# Mutations at the interface between a nanobody and archaeal Gar1

A methionine in a loop of Gar1 offers a flexible, nonpolar side chain around which a binder can close. The target is this H/ACA RNA-protein complex protein, from a Nitrososphaeria archaeon, and the binder is a 114-residue nanobody. All structures and outcomes described here are model predictions, and none comes from experiment.

Target sequence: MHLTRVLKTISWTIFKNTKTILFYVAPKITVSRIGILWRIVNNNLVIKCEKVPKLGEIVYDMKLKEVGIVRNVFGPVSQPFIEVKPNTNVQYSLGEVFYIVERAGR

Starting nanobody: QVQLVESGGGLVQAGGSLRLSCAASGSIDFHSDGGWYRQAPGKQRELVAAILLTEIFAYADSVKGRFTLSRDNAKNTVYLQMNSLKPEDTAVYYCNVYGLGDYWGQGTQVTVSS

Numbering is sequential along each chain and follows no antibody scheme. In the starting model, the binder's framework residues Tyr37, Arg45 and Trp104 surround target Met62. The binder's CDR2 and the adjoining framework pair with the target strand bearing Ile29 and Val31, while CDR3 meets target Lys63. Every mutation is in the binder, and each variant is built on and compared with the baseline, the best design up to that point.

## 1. Tyr59Asp

Tyr59Asp is predicted to loosen the binder's hold on the target. In the baseline, this CDR2 tyrosine forms main-chain hydrogen bonds with target Ile29 and Val31, but the variant cannot be placed reliably. Aspartate is a poor strand former and may unsettle that pairing.

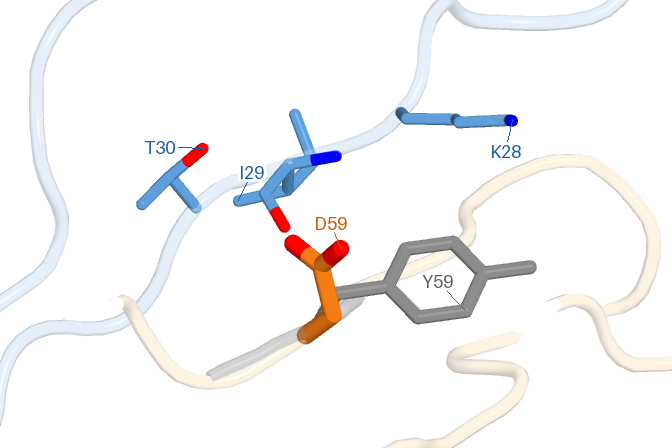
Tyr59Asp overlaid on the baseline pose near target Lys28, Ile29 and Thr30, with the old side chain gray, the new one orange and target residues blue. In every panel, a dashed line is a polar contact in that particular model; the discussion ignores those that don't recur across predictions.

## 2. Leu52Ser/Ile56Gly

Under Leu52Ser/Ile56Gly, predicted affinity falls. In CDR2, Leu52 rests against target Thr4, Leu7 and Leu64, and Ile56 also meets that Leu7. The variant has no dependable pose. Loss of nonpolar surface is a plausible cause, although the effects of the mutations cannot be separated.

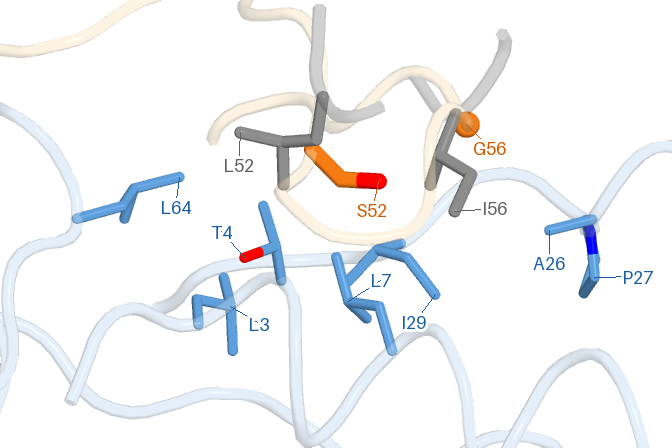
Leu52Ser/Ile56Gly overlaid on the baseline pose, with target residues including Thr4, Leu7, Ile29 and Leu64.

## 3. Tyr59Arg

Taken on its own, Tyr59Arg appears in the model to disfavor binding. The tyrosine's backbone pairing with target Ile29 and Val31 gives way to an uncertain placement. Since both charges fare poorly here, the aromatic ring may be what supports the strand.

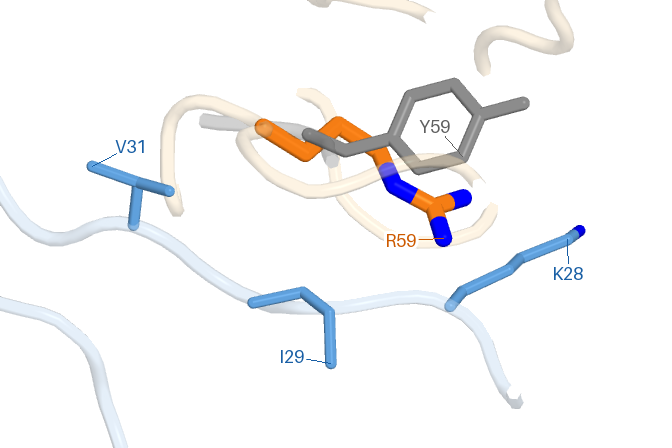
Tyr59Arg overlaid on the baseline pose beside target Lys28, Ile29 and Val31.

## 4. Phe57Val

Binding after Phe57Val is predicted to be weaker. Phe57 of CDR2 hydrogen-bonds to target Ile29 through the main chain, and the valine variant yields no trustworthy complex. Valine keeps those backbone groups and usually suits strands, so the contacts do not explain the result.

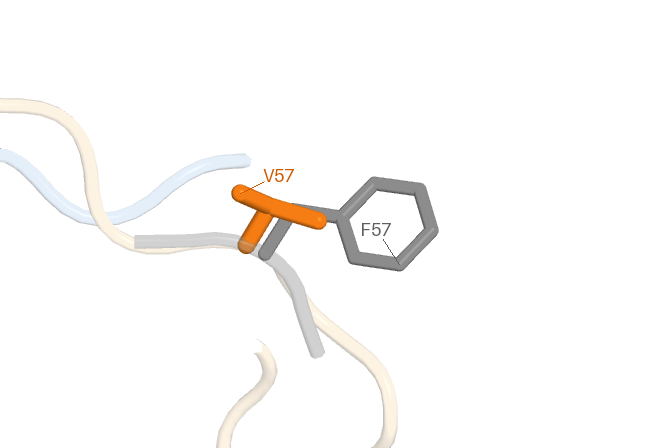
Phe57Val overlaid on the baseline pose, with no target residue close enough to be drawn.

## 5. Leu52Ser/Asp102Asn

For binding to the target, Leu52Ser/Asp102Asn is computed to be detrimental. The variant, whose position remains uncertain, gives up the leucine that meets target Thr4, Leu7 and Leu64 and neutralizes a CDR3 aspartate that grazes target Lys63. Leu52Ser is shared with variant 2, which makes it a suspect without isolating it.

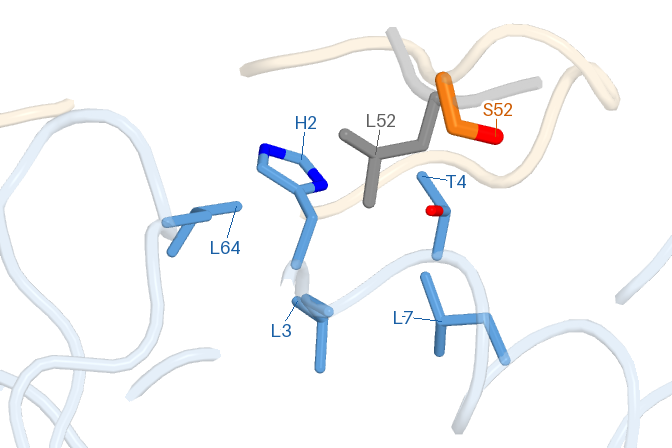
Leu52Ser overlaid on the baseline pose, with target residues including Thr4, Leu7 and Leu64.

## 6. Tyr59Leu

Variant Tyr59Leu gives a predicted loss of affinity. With no reliable pose, the pairing with target Ile29 and Val31 cannot be confirmed. Leucine serves no better than to repeat the direction seen with aspartate and arginine, suggesting that the tyrosine's shape matters beyond its being uncharged.

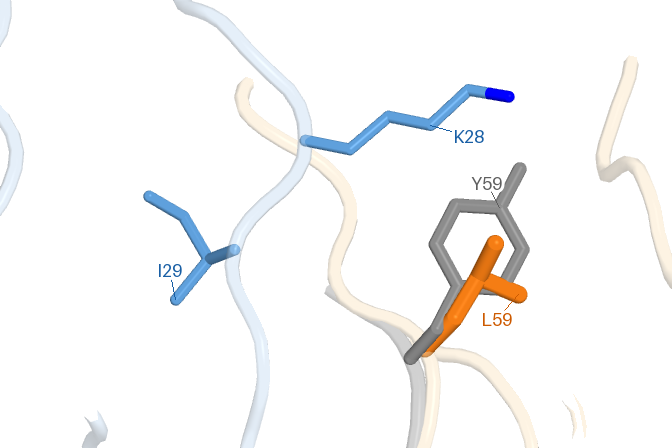
Tyr59Leu overlaid on the baseline pose near target Lys28 and Ile29.

## 7. Tyr98Trp

Tyr98Trp leaves the modelled hold on the target looser than that of the baseline. Tyr98 in CDR3 lies against target Lys63, where a ring can cover the lysine's aliphatic stem. The tryptophan variant is not placed with certainty, perhaps because the larger ring fits this spot less well.

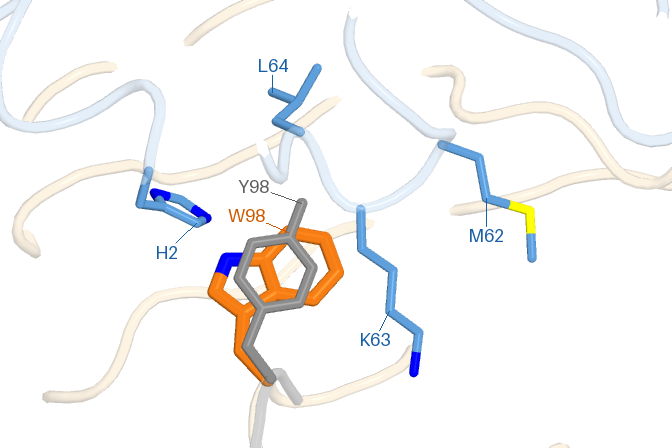
Tyr98Trp overlaid on the baseline pose near target His2, Met62, Lys63 and Leu64.

## 8. Tyr98Arg

Under Tyr98Arg, computed affinity moves downward. Arginine replaces the ring beside target Lys63 with a like charge, and no dependable complex emerges. Repulsion may contribute, but the tryptophan result suggests a more general preference for the size and shape of tyrosine.

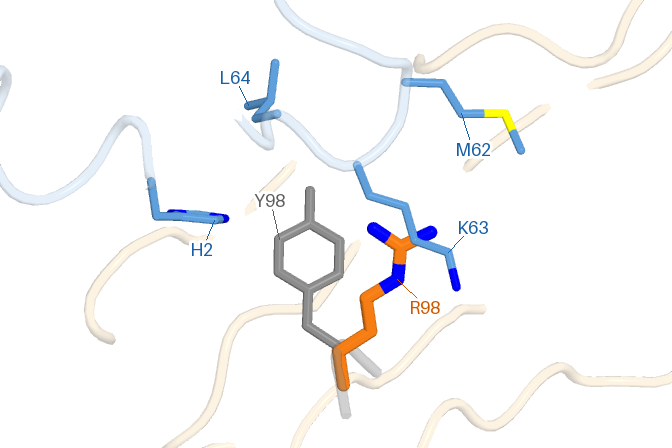
Tyr98Arg overlaid on the baseline pose near target His2, Met62, Lys63 and Leu64.

## 9. Ala58Gln

By itself, Ala58Gln is predicted to disfavor binding. The methyl group of Ala58 in CDR2 sits against target Ile29, whereas the variant has no settled placement. A longer, polar side chain probably suits this nonpolar spot on the paired strand poorly.

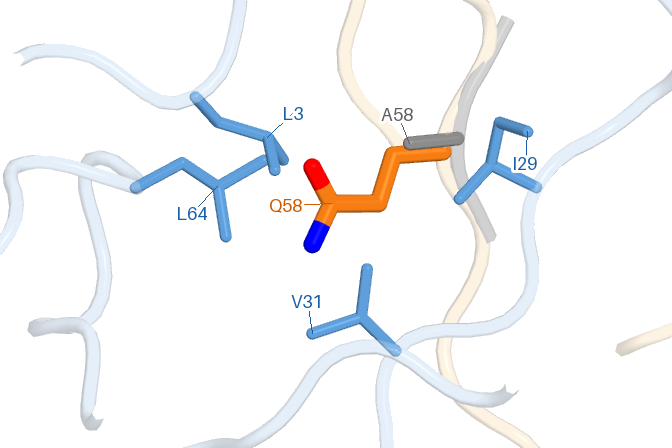
Ala58Gln overlaid on the baseline pose among target Leu3, Ile29, Val31 and Leu64.

## 10. Leu53Lys/Glu55Gly

Binding after Leu53Lys/Glu55Gly is predicted to be much stronger. In CDR2, Leu53 rests on target Thr4 and Lys8, while its lysine replacement finds no stable partner. Glu55 has no lasting contact, and Gly55 just reaches target Ala26. Binder Ile56 moves from target Leu7 to Ile29, binder Leu52 leaves target Thr4, and binder Asp61 stops resting on target Ser32.

The loop thus withdraws from the target's N-terminal segment toward the paired strand. Glycine's flexibility might permit this, but neither mutation can be credited alone. Both enter the baseline.

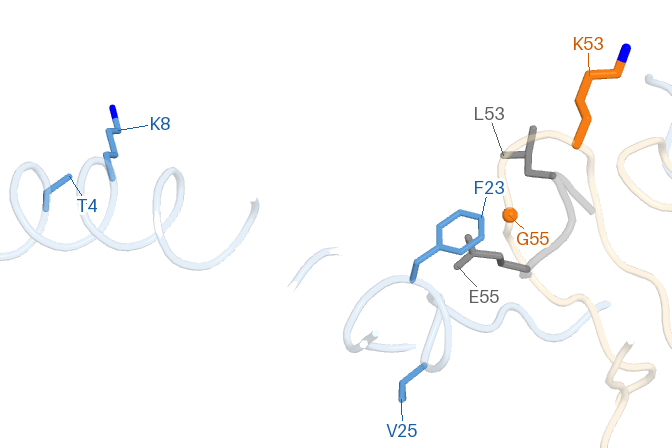
Leu53Lys/Glu55Gly with target Thr4, Lys8, Phe23 and Val25.

## 11. Asn96Asp

For binding, Asn96Asp is predicted to be strongly detrimental. In the current baseline, this CDR3 asparagine only brushes target Lys63, and aspartate does the same, with no salt bridge to compensate for its charge. The contacts leave the size of the loss unexplained.

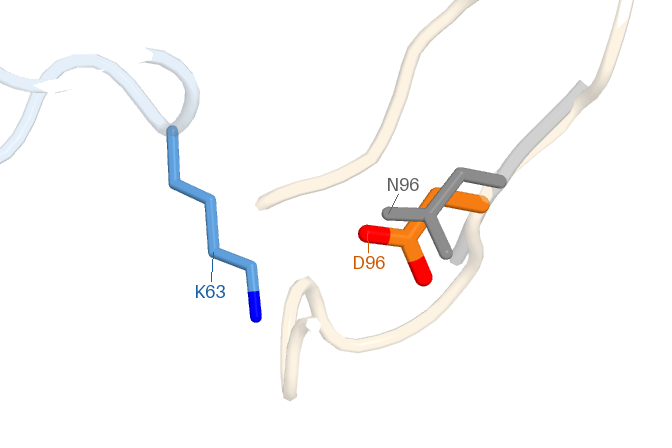
Asn96Asp beside target Lys63.

## 12. Phe57Met/Asn96Tyr

Variant Phe57Met/Asn96Tyr shows a computed loss of affinity. Met57 keeps the main-chain bonds that Phe57 now makes with target Pro27 and Ile29. Tyr96 replaces a marginal contact with a hydrogen bond and close packing against target Lys63. These added contacts do not account for the decline, which cannot be assigned to either mutation.

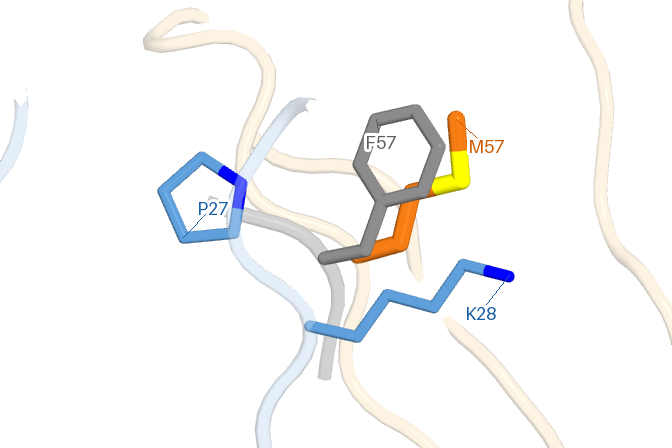
Phe57Met with target Pro27 and Lys28.

## 13. Phe57Trp

Phe57Trp leaves the predicted hold on the target about as it was. Tryptophan retains the backbone bonds to target Pro27 and Ile29 and adds contact with target Ala26. Binder Asp61 leaves target Thr30 to rest on and hydrogen-bond with Ser32, but also nears the like charge of target Glu102. These changes may offset one another, and the baseline keeps Phe57.

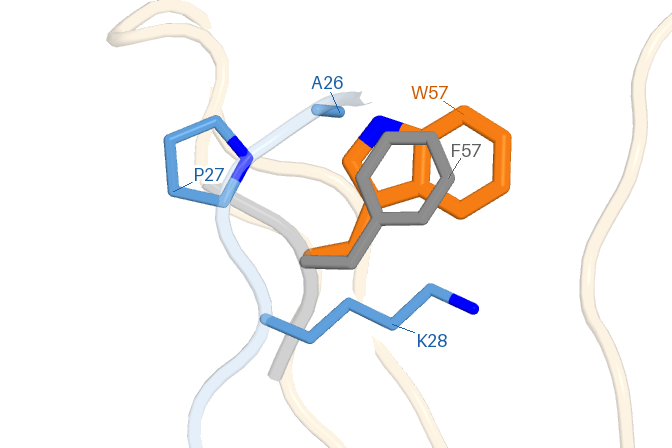
Phe57Trp with target Ala26, Pro27 and Lys28.

## 14. Leu52Phe/Asp102Arg

Under Leu52Phe/Asp102Arg, predicted affinity drops sharply. Phe52 presses against target Leu64, which Leu52 now only grazes. Asp102 forms a salt bridge with target Lys63 in the baseline, but Arg102 merely skims target Gln91 and Glu96, and the binder shifts position. Charge reversal is a plausible cause, though the phenylalanine may share responsibility.

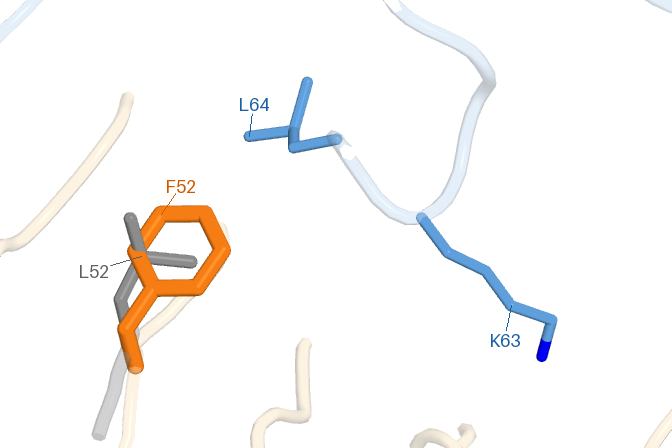
Leu52Phe with target Lys63 and Leu64.

## 15. Leu52Trp/Ile56Trp

Taken together, Leu52Trp/Ile56Trp appears in the model to disfavor binding strongly. Trp52 lies against target Ile29 and Leu64, extending the leucine's slight contact, and Trp56 keeps the isoleucine's partners, target Pro27 and Ile29. Binder Gln44 also gains contact with target Ile36. The contacts offer no clear reason for the loss, although bulky rings converging on the same strand may strain CDR2.

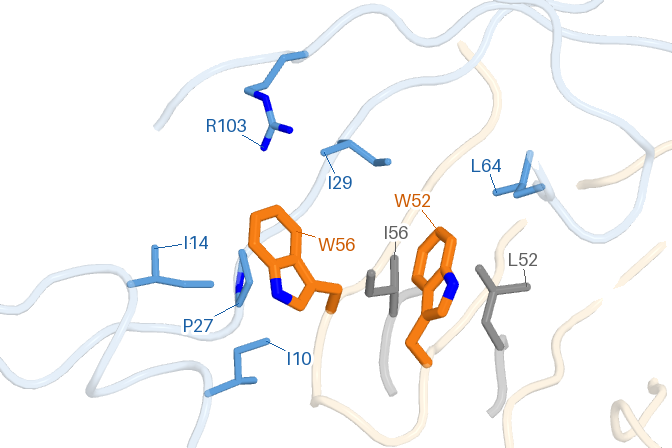
Leu52Trp/Ile56Trp with target residues including Pro27, Ile29 and Leu64.

## 16. Phe57Glu

Binding after Phe57Glu is expected to be stronger. Glutamate preserves the main-chain bonds to target Pro27 and Ile29 and now lies along target Lys28, while binder Gln44 meets target Ile36. An acid beside this lysine may offer charge complementarity that the nonpolar residues tried here lack, although no salt bridge is modelled. The mutation joins the baseline.

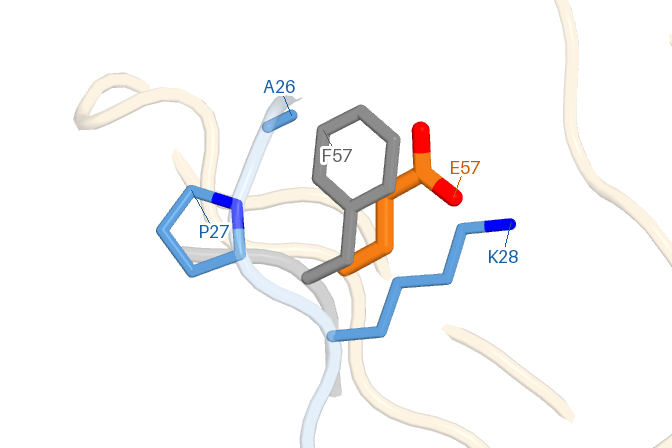
Phe57Glu with target Ala26, Pro27 and Lys28.

## 17. Gly101Asn

For binding to the target, Gly101Asn is predicted to be beneficial. Neither residue at this CDR3 position holds a lasting target contact in this comparison. Elsewhere, binder Trp104 gains contact with target Lys63, and binder Lys53 approaches the like charge of target Lys65. The benefit is presumably indirect, perhaps through a less flexible loop. The mutation is retained.

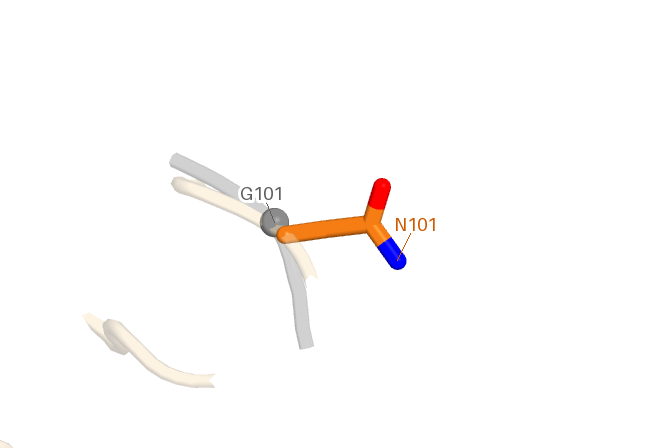
Gly101Asn with the previous binder overlaid on the new pose and no target residue close enough to be drawn.

## The resulting design and the preferences of the site

The best design overall carries Leu53Lys/Glu55Gly/Phe57Glu/Gly101Asn. It is predicted to bind much more strongly than the starting nanobody, and its interface is modelled with confidence.

Final nanobody: QVQLVESGGGLVQAGGSLRLSCAASGSIDFHSDGGWYRQAPGKQRELVAAILKTGIEAYADSVKGRFTLSRDNAKNTVYLQMNSLKPEDTAVYYCNVYGLNDYWGQGTQVTVSS

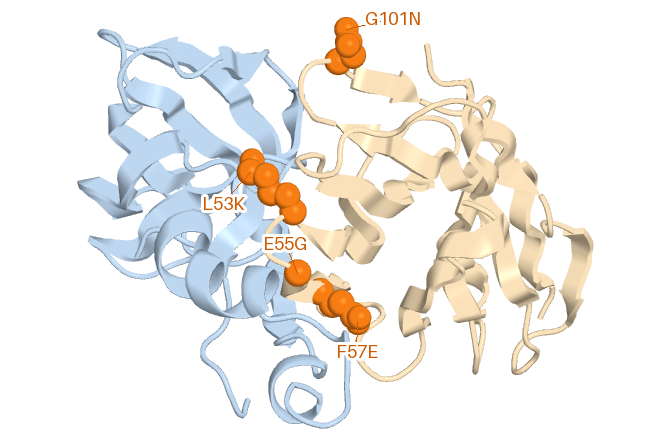
The final complex, with the target pale blue, the binder pale orange and side chains that differ from the start as orange spheres.

The predictions favor backbone pairing of binder Glu57, Tyr59 and Asp61 with target Pro27, Ile29 and Val31. Along this stretch they prefer an acid at binder position 57 beside target Lys28, a small residue at 58 against target Ile29, and tyrosine at 59. Lys53 and Gly55 are favored as a pair in the preceding loop.

The target's loop from Met62 to Lys65 is met by aromatic and acidic side chains. Binder Tyr37 and Trp104 cover Met62, binder Tyr98 lies against Lys63 and Lys65, and binder Asp102 and Asp33 form salt bridges with these lysines, respectively. Asparagine is preferred at binder positions 96 and 101. The framework adds Leu47 against target Leu64 and Tyr99, and Glu46 paired with target Arg33, though neither position is varied here.

The predictions argue against the tested replacements of binder Tyr59 and Tyr98, valine at 57, glutamine at 58 and aspartate at 96. With less certainty, because the mutations come in pairs, they also discourage shrinking or enlarging binder Leu52 and Ile56, or removing the negative charge of binder Asp102.